Reshaping a minibinder against FliJ

The target is the flagellar protein FliJ from a Marinimicrobia bacterium, possibly one domain of it. Its site is a mostly helical surface mixing greasy, aromatic and charged side chains.

Target sequence: MKRRKFPYRKILDVKKSLEDNKKIELKARVSELEVEKEKLKGLNSIKEETLEKDTHDNSLIYLRLKSEYIQQLNRMIDEQIKTVSDFAEKVDKVRDELSKVHKEKRIMEQLEEKFKLDTLNLQKKEETKINSEIALRKITAAKGK

The starting binder, 63 residues with two helices: MSKKEKKKIKKFKKELFRVFARSILRMIKRIFEEDDDDDNPSDNIEAVIEMYKLVMEQMQRIQ

Co-folded model of the target and the binder:
């Protein structure tokens, strides 16, 4: 009764660790992206509020101030849109890297699954051989009488 | 939201206040330098106060 070892155990463990590290990295990048999206949402909300505000002031000074404020908001929104896009690219890059590491791990898991089935089949053959030898001994003992 | 994410939003709010403060001061300076009519300085000051109130209310709501 020999104990079989999966020959690629260490490689599989390394692939699992790499996958876990990439999952952690992906979560960090997604969290960063969500923060930048919240900033953009806040800027858009401020702009919408400013445009919706009902003012009874016919002052040209007030309208000029409001117009300049909106222009500043638009510049900030445009900059934040670029920032969100940059963070989205970082997320996509890490997601692609995770997909590659996952596929490599999955190949090693399939080899492990085959190894386990091969081991089970070898155990069944040994059991069948032992059971046949026991049955033959019983037949031989019965004839000796 | 995590505490770390809330801290980043608070930092963004502070930066927004800095940018706004400079813009408002620049606009005020322009108004007082360019005021060329029969002018009622009270109306100009009132317009600035109204705009300041609007922006301050908006900045307080950024969380």
């Amino acid at each position: 009764m020999k104990r079989r070892k999966f020959p690629y155990r260490k490689i599989l463990d390394v692939k699992k660790s790499l996958e876990d590290n990439k999952k952690i990295e992906l979560k960090a990048r997604v969290s960063e992206l969500e923060v930048e999206k919240e900033k953009l949402k806040g800027l858009n909300s401020i702009k919408e509020e400013t445009l919706e505000k009902d003012t009874h002031d016919n002052s040209l000074i007030y309208l000029r101030l409001k117009s300049e404020y909106i222009q500043q908001l638009n510049r900030m929104i445009d900059e934040q849109i670029k920032t969100v896009s940059d963070f989205a690219e970082k997320v996509d890059k890490v997601r692609d890297e995770l997909s590659k590491v996952h596929k490599e791990k999955r190949i090693m898991e399939q080899l492990e699954e085959k190894f386990k089935l091969d081991t089970l089949n070898l155990q069944k053959k040994e059991e069948t051989k032992i059971n046949s030898e026991i049955a033959l001994r019983k037949i031989t003992a019965a004839k000796g009488k | 939201m995590s505490k770390k994410e809330k801290k980043k939003i608070k930092k963004f709010k502070k930066e927004l206040f800095r940018v706004f403060a400079r813009s408002i001061l620049r606009m005020i300076k322009r108004i007082f330098e360019e005021d060329d009519d029969d002018d009622n300085p009270s109306d100009n000051i009132e317009a600035v106060i109204e705009m300041y109130k609007l922006v301050m209310e908006q900045m307080q709501r950024i969380q």

All structures and outcomes here are computed, and no experiment supports them. Each variant is compared with the parent, the best design so far. Swaps are always in the binder, and the partners they touch are the target's.

What does Gln58→Glu do, given that the glutamine touches target Ile46 and hydrogen-bonds to its backbone, Thr50 and Tyr69? Predicted affinity is lower, and the binder cannot be placed reliably. Glutamate cannot donate hydrogen bonds as the amide does, which may matter in this setting.

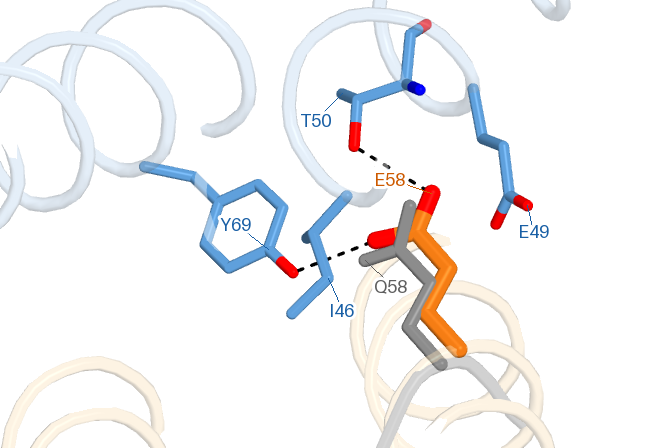
Gln58→Glu near target Ile46, Glu49, Thr50 and Tyr69, with the old side chain gray, the new one orange and target residues blue. Throughout, dashed lines are the polar contacts of just the one model drawn; the description keeps to bonds found in a majority of the models.

Phe20 rests against target Tyr69, so what follows from Phe20→Asn? The swap is expected to hurt, and the pose becomes uncertain. A small amide probably replaces the ring's packing poorly in this parent.

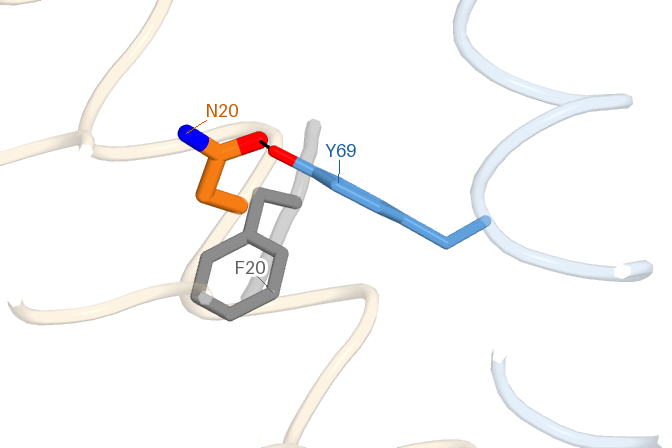
Phe20→Asn beside target Tyr69.

How do Val19→Gln, Phe20→Leu and Ser23→Trp fare, where the old residues touch target Gln72, touch Tyr69 and graze Gln72, respectively? Computed binding holds about level, so the parent stays. Gln19 meets target Met76, Leu20 reaches Tyr69, Leu73 and Met76, and Trp23 covers Glu68, Tyr69 and Gln72. Binder Gln58 loses its packing on Ile46, so gains and losses may cancel.

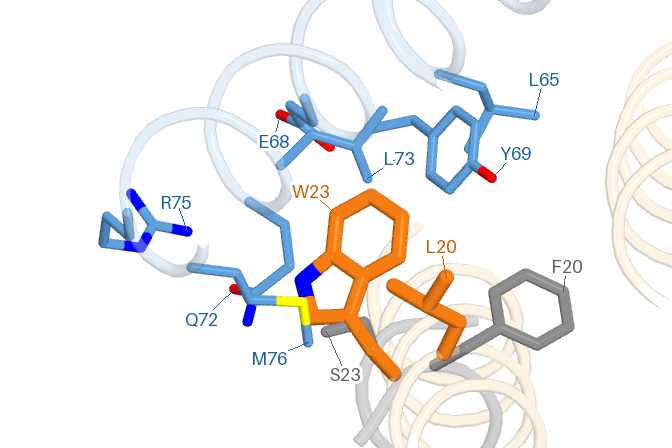
Ser23→Trp and Phe20→Leu near target Glu68, Tyr69, Gln72, Leu73 and Met76.

What about Lys8→Glu, Leu16→Gly and Ile31→Leu? Lys8 lies on target Val35, Leu16 on Leu43 and Met76, and Ile31 on Ile61 and Leu65. The predicted effect is negative, with no dependable pose. Glycine removes a greasy side chain and tends to loosen helices, but the other swaps could share the blame.

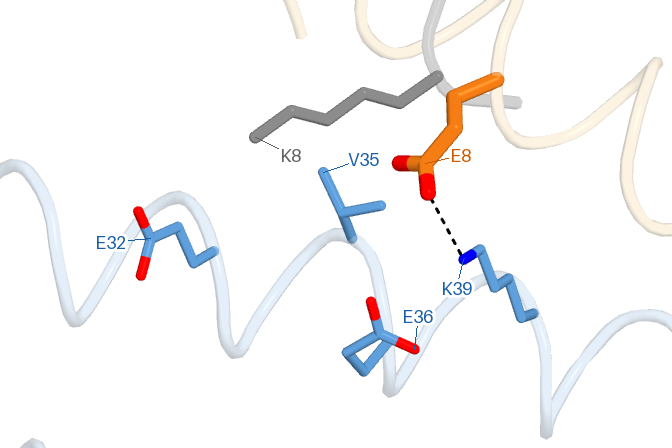
Lys8→Glu near target Glu32, Val35, Glu36 and Lys39.

Does Phe12→Trp matter, where the ring sits against target Lys39 and Leu43? Predicted affinity barely moves, and the parent is retained. Tryptophan keeps both partners, suggesting room for a larger ring but no reward for it.

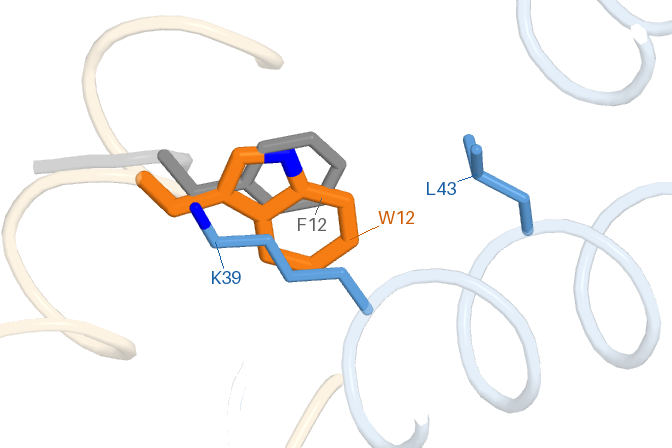
Phe12→Trp against target Lys39 and Leu43.

Ala47 nestles against target Ile61 and Tyr62, so how does Ala47→Thr turn out? Computed binding goes down, and the binder's position is unclear. Branched threonine may crowd this spot or suit the helix less well.

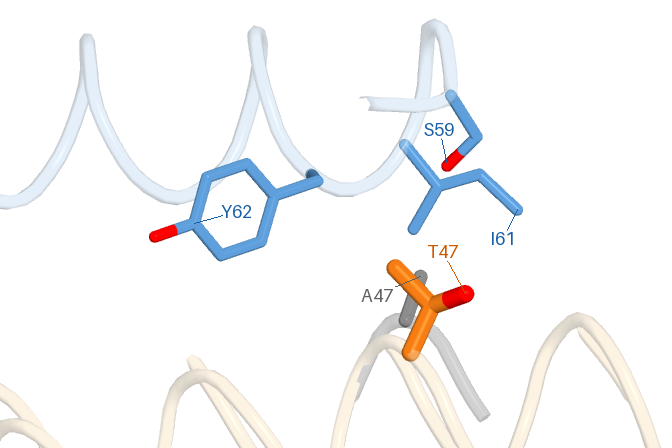
Ala47→Thr near target Ser59, Ile61 and Tyr62.

What comes of Phe12→Asp, Val48→Leu and Val55→Trp? Phe12 contacts target Lys39 and Leu43, Val48 just brushes Leu65, and Val55 leans on Tyr69. Predicted affinity is much lower, and no trustworthy complex emerges. A charge beside Leu43 and extra bulk at Tyr69 are both plausible causes.

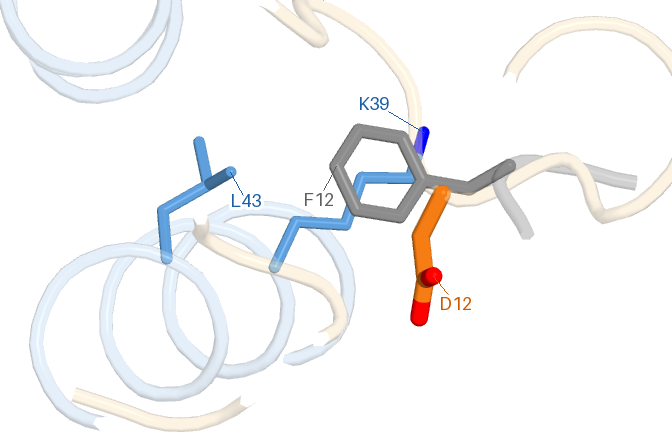
Phe12→Asp near target Lys39 and Leu43, with the variant laid onto the parent's pose.

How about Val48→Ala, Met51→Phe and Arg61→Lys? Val48 skims target Leu65, Met51 sits among Tyr62, Leu65, Lys66 and Tyr69, and Arg61 forms a salt bridge with Glu49. The predicted effect is positive, and this variant becomes the parent. Each new residue keeps the old partners, while binder Ile9 gains target Val35 and Glu38. A ring may fill the space between the tyrosines better, though this variant alone cannot assign credit.

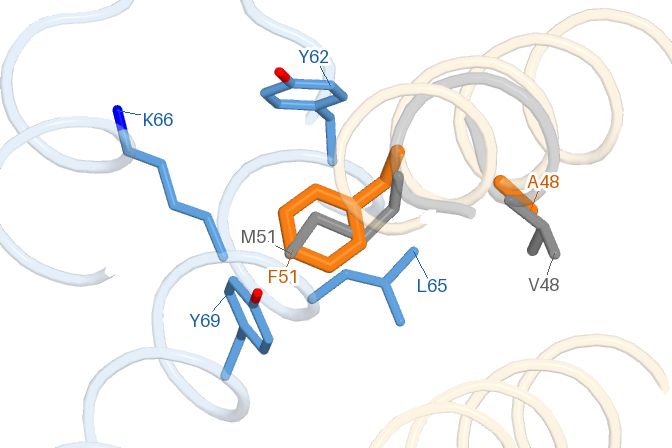
Met51→Phe and Val48→Ala near target Tyr62, Leu65, Lys66 and Tyr69.

In this parent, Leu16 touches target Leu43 and Met76, Asn44 touches Ile61, and Glu57 pairs with Lys53. What happens with Leu16→Asn, Asn44→Asp and Glu57→Phe? Computed binding goes down sharply. Asp44 keeps Ile61, but Asn16 loses Leu43, Phe57 finds no lasting partner, and binder Glu34 parts from target Arg64. Losing greasy packing and salt bridges together probably accounts for the drop.

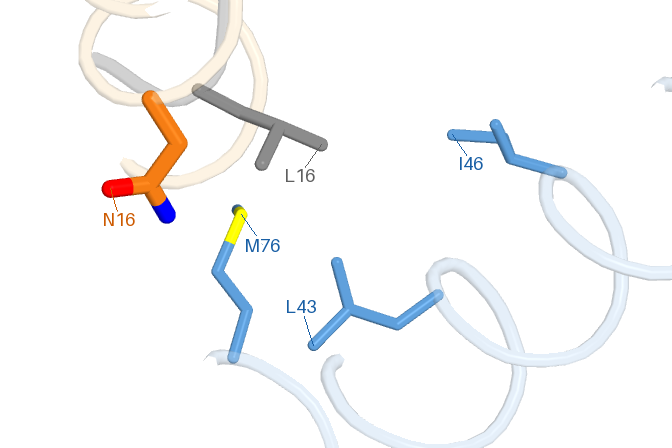
Leu16→Asn near target Leu43, Ile46 and Met76.

Where do Glu5→Lys, Phe20→Asn and Glu57→Asp lead? Glu5 touches target Val35 and hydrogen-bonds to Ser31, Phe20 now spans Tyr69, Gln72, Leu73 and Met76, and Glu57 pairs with Lys53. Predicted affinity is about the same, leaving the parent in place. Lys5 keeps its packing without the hydrogen bond, Asp57 loses its salt bridge, and Asn20 hydrogen-bonds to Tyr69. Asparagine's cost at 20 seems to depend on the surrounding sequence.

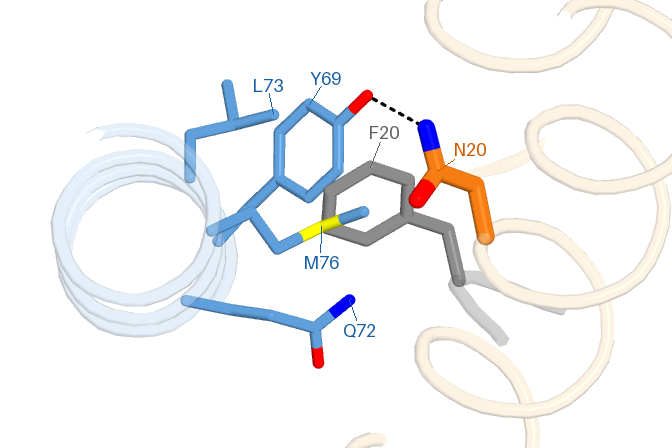
Phe20→Asn near target Tyr69, Gln72, Leu73 and Met76.

What is the result of Glu5→Gln, Asn44→Tyr and Ile62→Val, whose original residues meet target Ser31 and Val35, Ile61, and Ile46, respectively? The set is expected to hurt badly, and the model settles on no convincing pose. Tyrosine might crowd Ile61, or valine fall short of Ile46, but neither is tested alone.

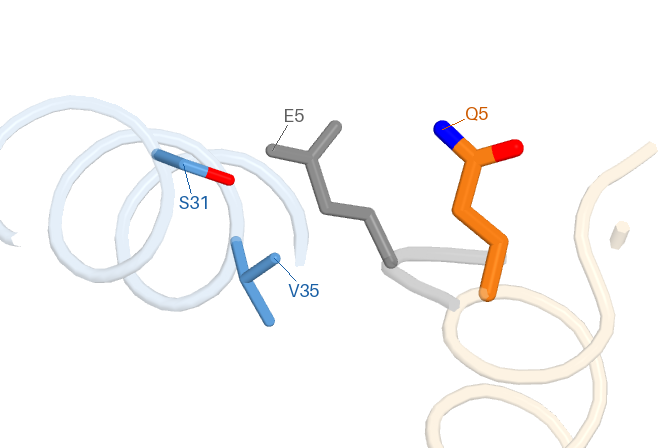
Glu5→Gln beside target Ser31 and Val35.

With Phe51 set among target Tyr62, Leu65, Lys66 and Tyr69, what does the reversal Phe51→Met do? The predicted effect is strongly negative. Methionine touches the same partners, although binder Met1 and Ile9 let go of target Glu38. This lone swap shows that the parent depends on Phe51, probably because a rigid ring fits more snugly than a flexible chain.

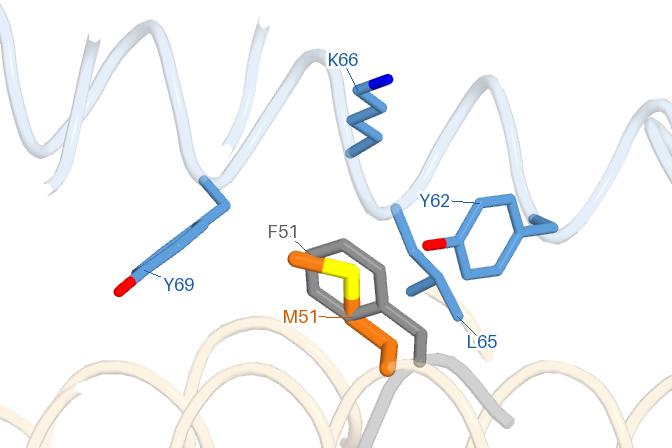
Phe51→Met among target Tyr62, Leu65, Lys66 and Tyr69.

How does Gln58→Glu fare in this parent, where the glutamine hydrogen-bonds to target Thr50 and Tyr69 but no longer touches Ile46? Predicted affinity is higher, and the swap is carried forward. Glu58 keeps the Thr50 bond and forms a salt bridge with Lys53, despite approaching the like-charged Glu49. With the Ile46 backbone bond already gone, glutamate may have less to lose than it did in the starting design.

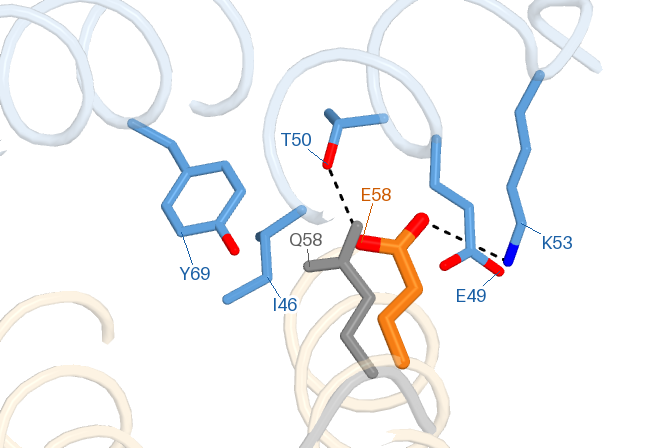
Gln58→Glu near target Ile46, Glu49, Thr50, Lys53 and Tyr69.

What do Glu5→Gln, Arg22→Lys and Ile62→Leu bring? Glu5 bonds to target Ser31 and touches Val35, Arg22 has no regular partner, and Ile62 lies on Ile46. Computed binding goes up, giving a new parent. Gln5 adds hydrogen bonds to the Ser31 backbone and to target Glu34, Lys22 stays free, and Leu62 keeps Ile46. A neutral amide may suit this acidic patch, but it also appeared in a variant that fared badly, so its share is uncertain.

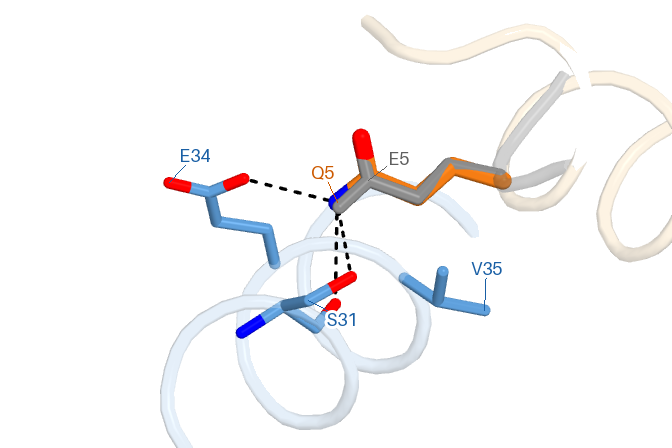
Glu5→Gln near target Ser31, Glu34 and Val35.

Ile31 now rests on target Arg64 and Leu65, so what does Ile31→Glu change? The predicted effect is roughly neutral, and the swap is not kept. Glu31 gains a salt bridge with Arg64 but leaves Leu65 and nears Glu68, while binder Glu34 loses its own bridge to Arg64. One charge pair seems simply to replace another.

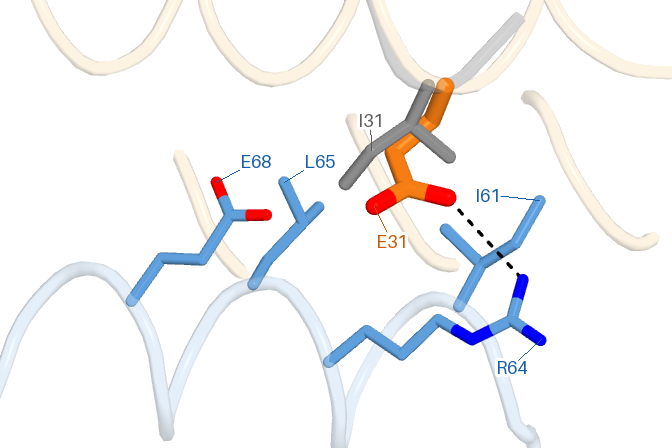
Ile31→Glu near target Ile61, Arg64, Leu65 and Glu68.

What follows from Gln5→His, Lys8→Gln and Ile9→Thr? All the old residues touch target Val35, with Gln5 also bonding to Ser31 and Glu34, and Ile9 reaching Glu38. Predicted affinity is far lower, and the binder has no clear resting place. The swaps may jointly weaken the cover over Val35 and the hydrogen bonds beside it.

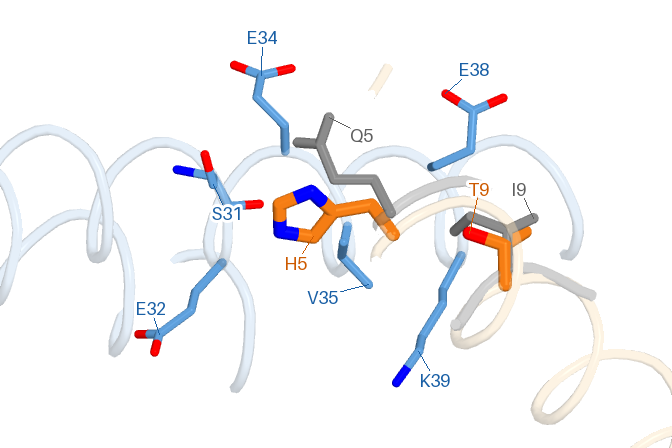
Gln5→His and Ile9→Thr near target Ser31, Glu34, Val35 and Glu38.

The best design carries Glu5→Gln, Arg22→Lys, Val48→Ala, Met51→Phe, Gln58→Glu, Arg61→Lys and Ile62→Leu. Its modelled interface is confident, and its predicted binding is far better than the starting design's.

Final sequence: MSKKQKKKIKKFKKELFRVFAKSILRMIKRIFEEDDDDDNPSDNIEAAIEFYKLVMEEMQKLQ

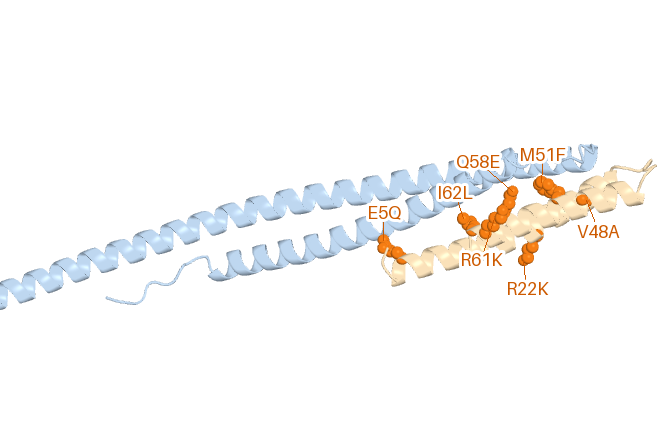
The final complex, with the target pale blue, the binder pale orange and side chains that differ from the start as orange spheres.

The predictions most clearly favor phenylalanine over methionine at binder position 51, among target Tyr62, Leu65, Lys66 and Tyr69. They also favor keeping alanine at 47 rather than threonine. Less directly, they support an aromatic ring at 12 and leucine at 16 against target Leu43, leucine or isoleucine at 62 against Ile46, and Lys8 and Ile9 over Val35. Binder positions 20 and 31 look more forgiving, although asparagine at 20 is expected to hurt in the starting design.

Among polar contacts, the predictions favor glutamate at 58 near target Thr50 and Lys53, but only in the parent carrying Ala48, Phe51 and Lys61. The best design also sets Gln5 by target Ser31 and Glu34, and binder Arg30 and Glu34 opposite target Glu68 and Arg64. They argue against combinations that put tiny or polar residues against Leu43, and against assuming that extra bulk or a new salt bridge will help.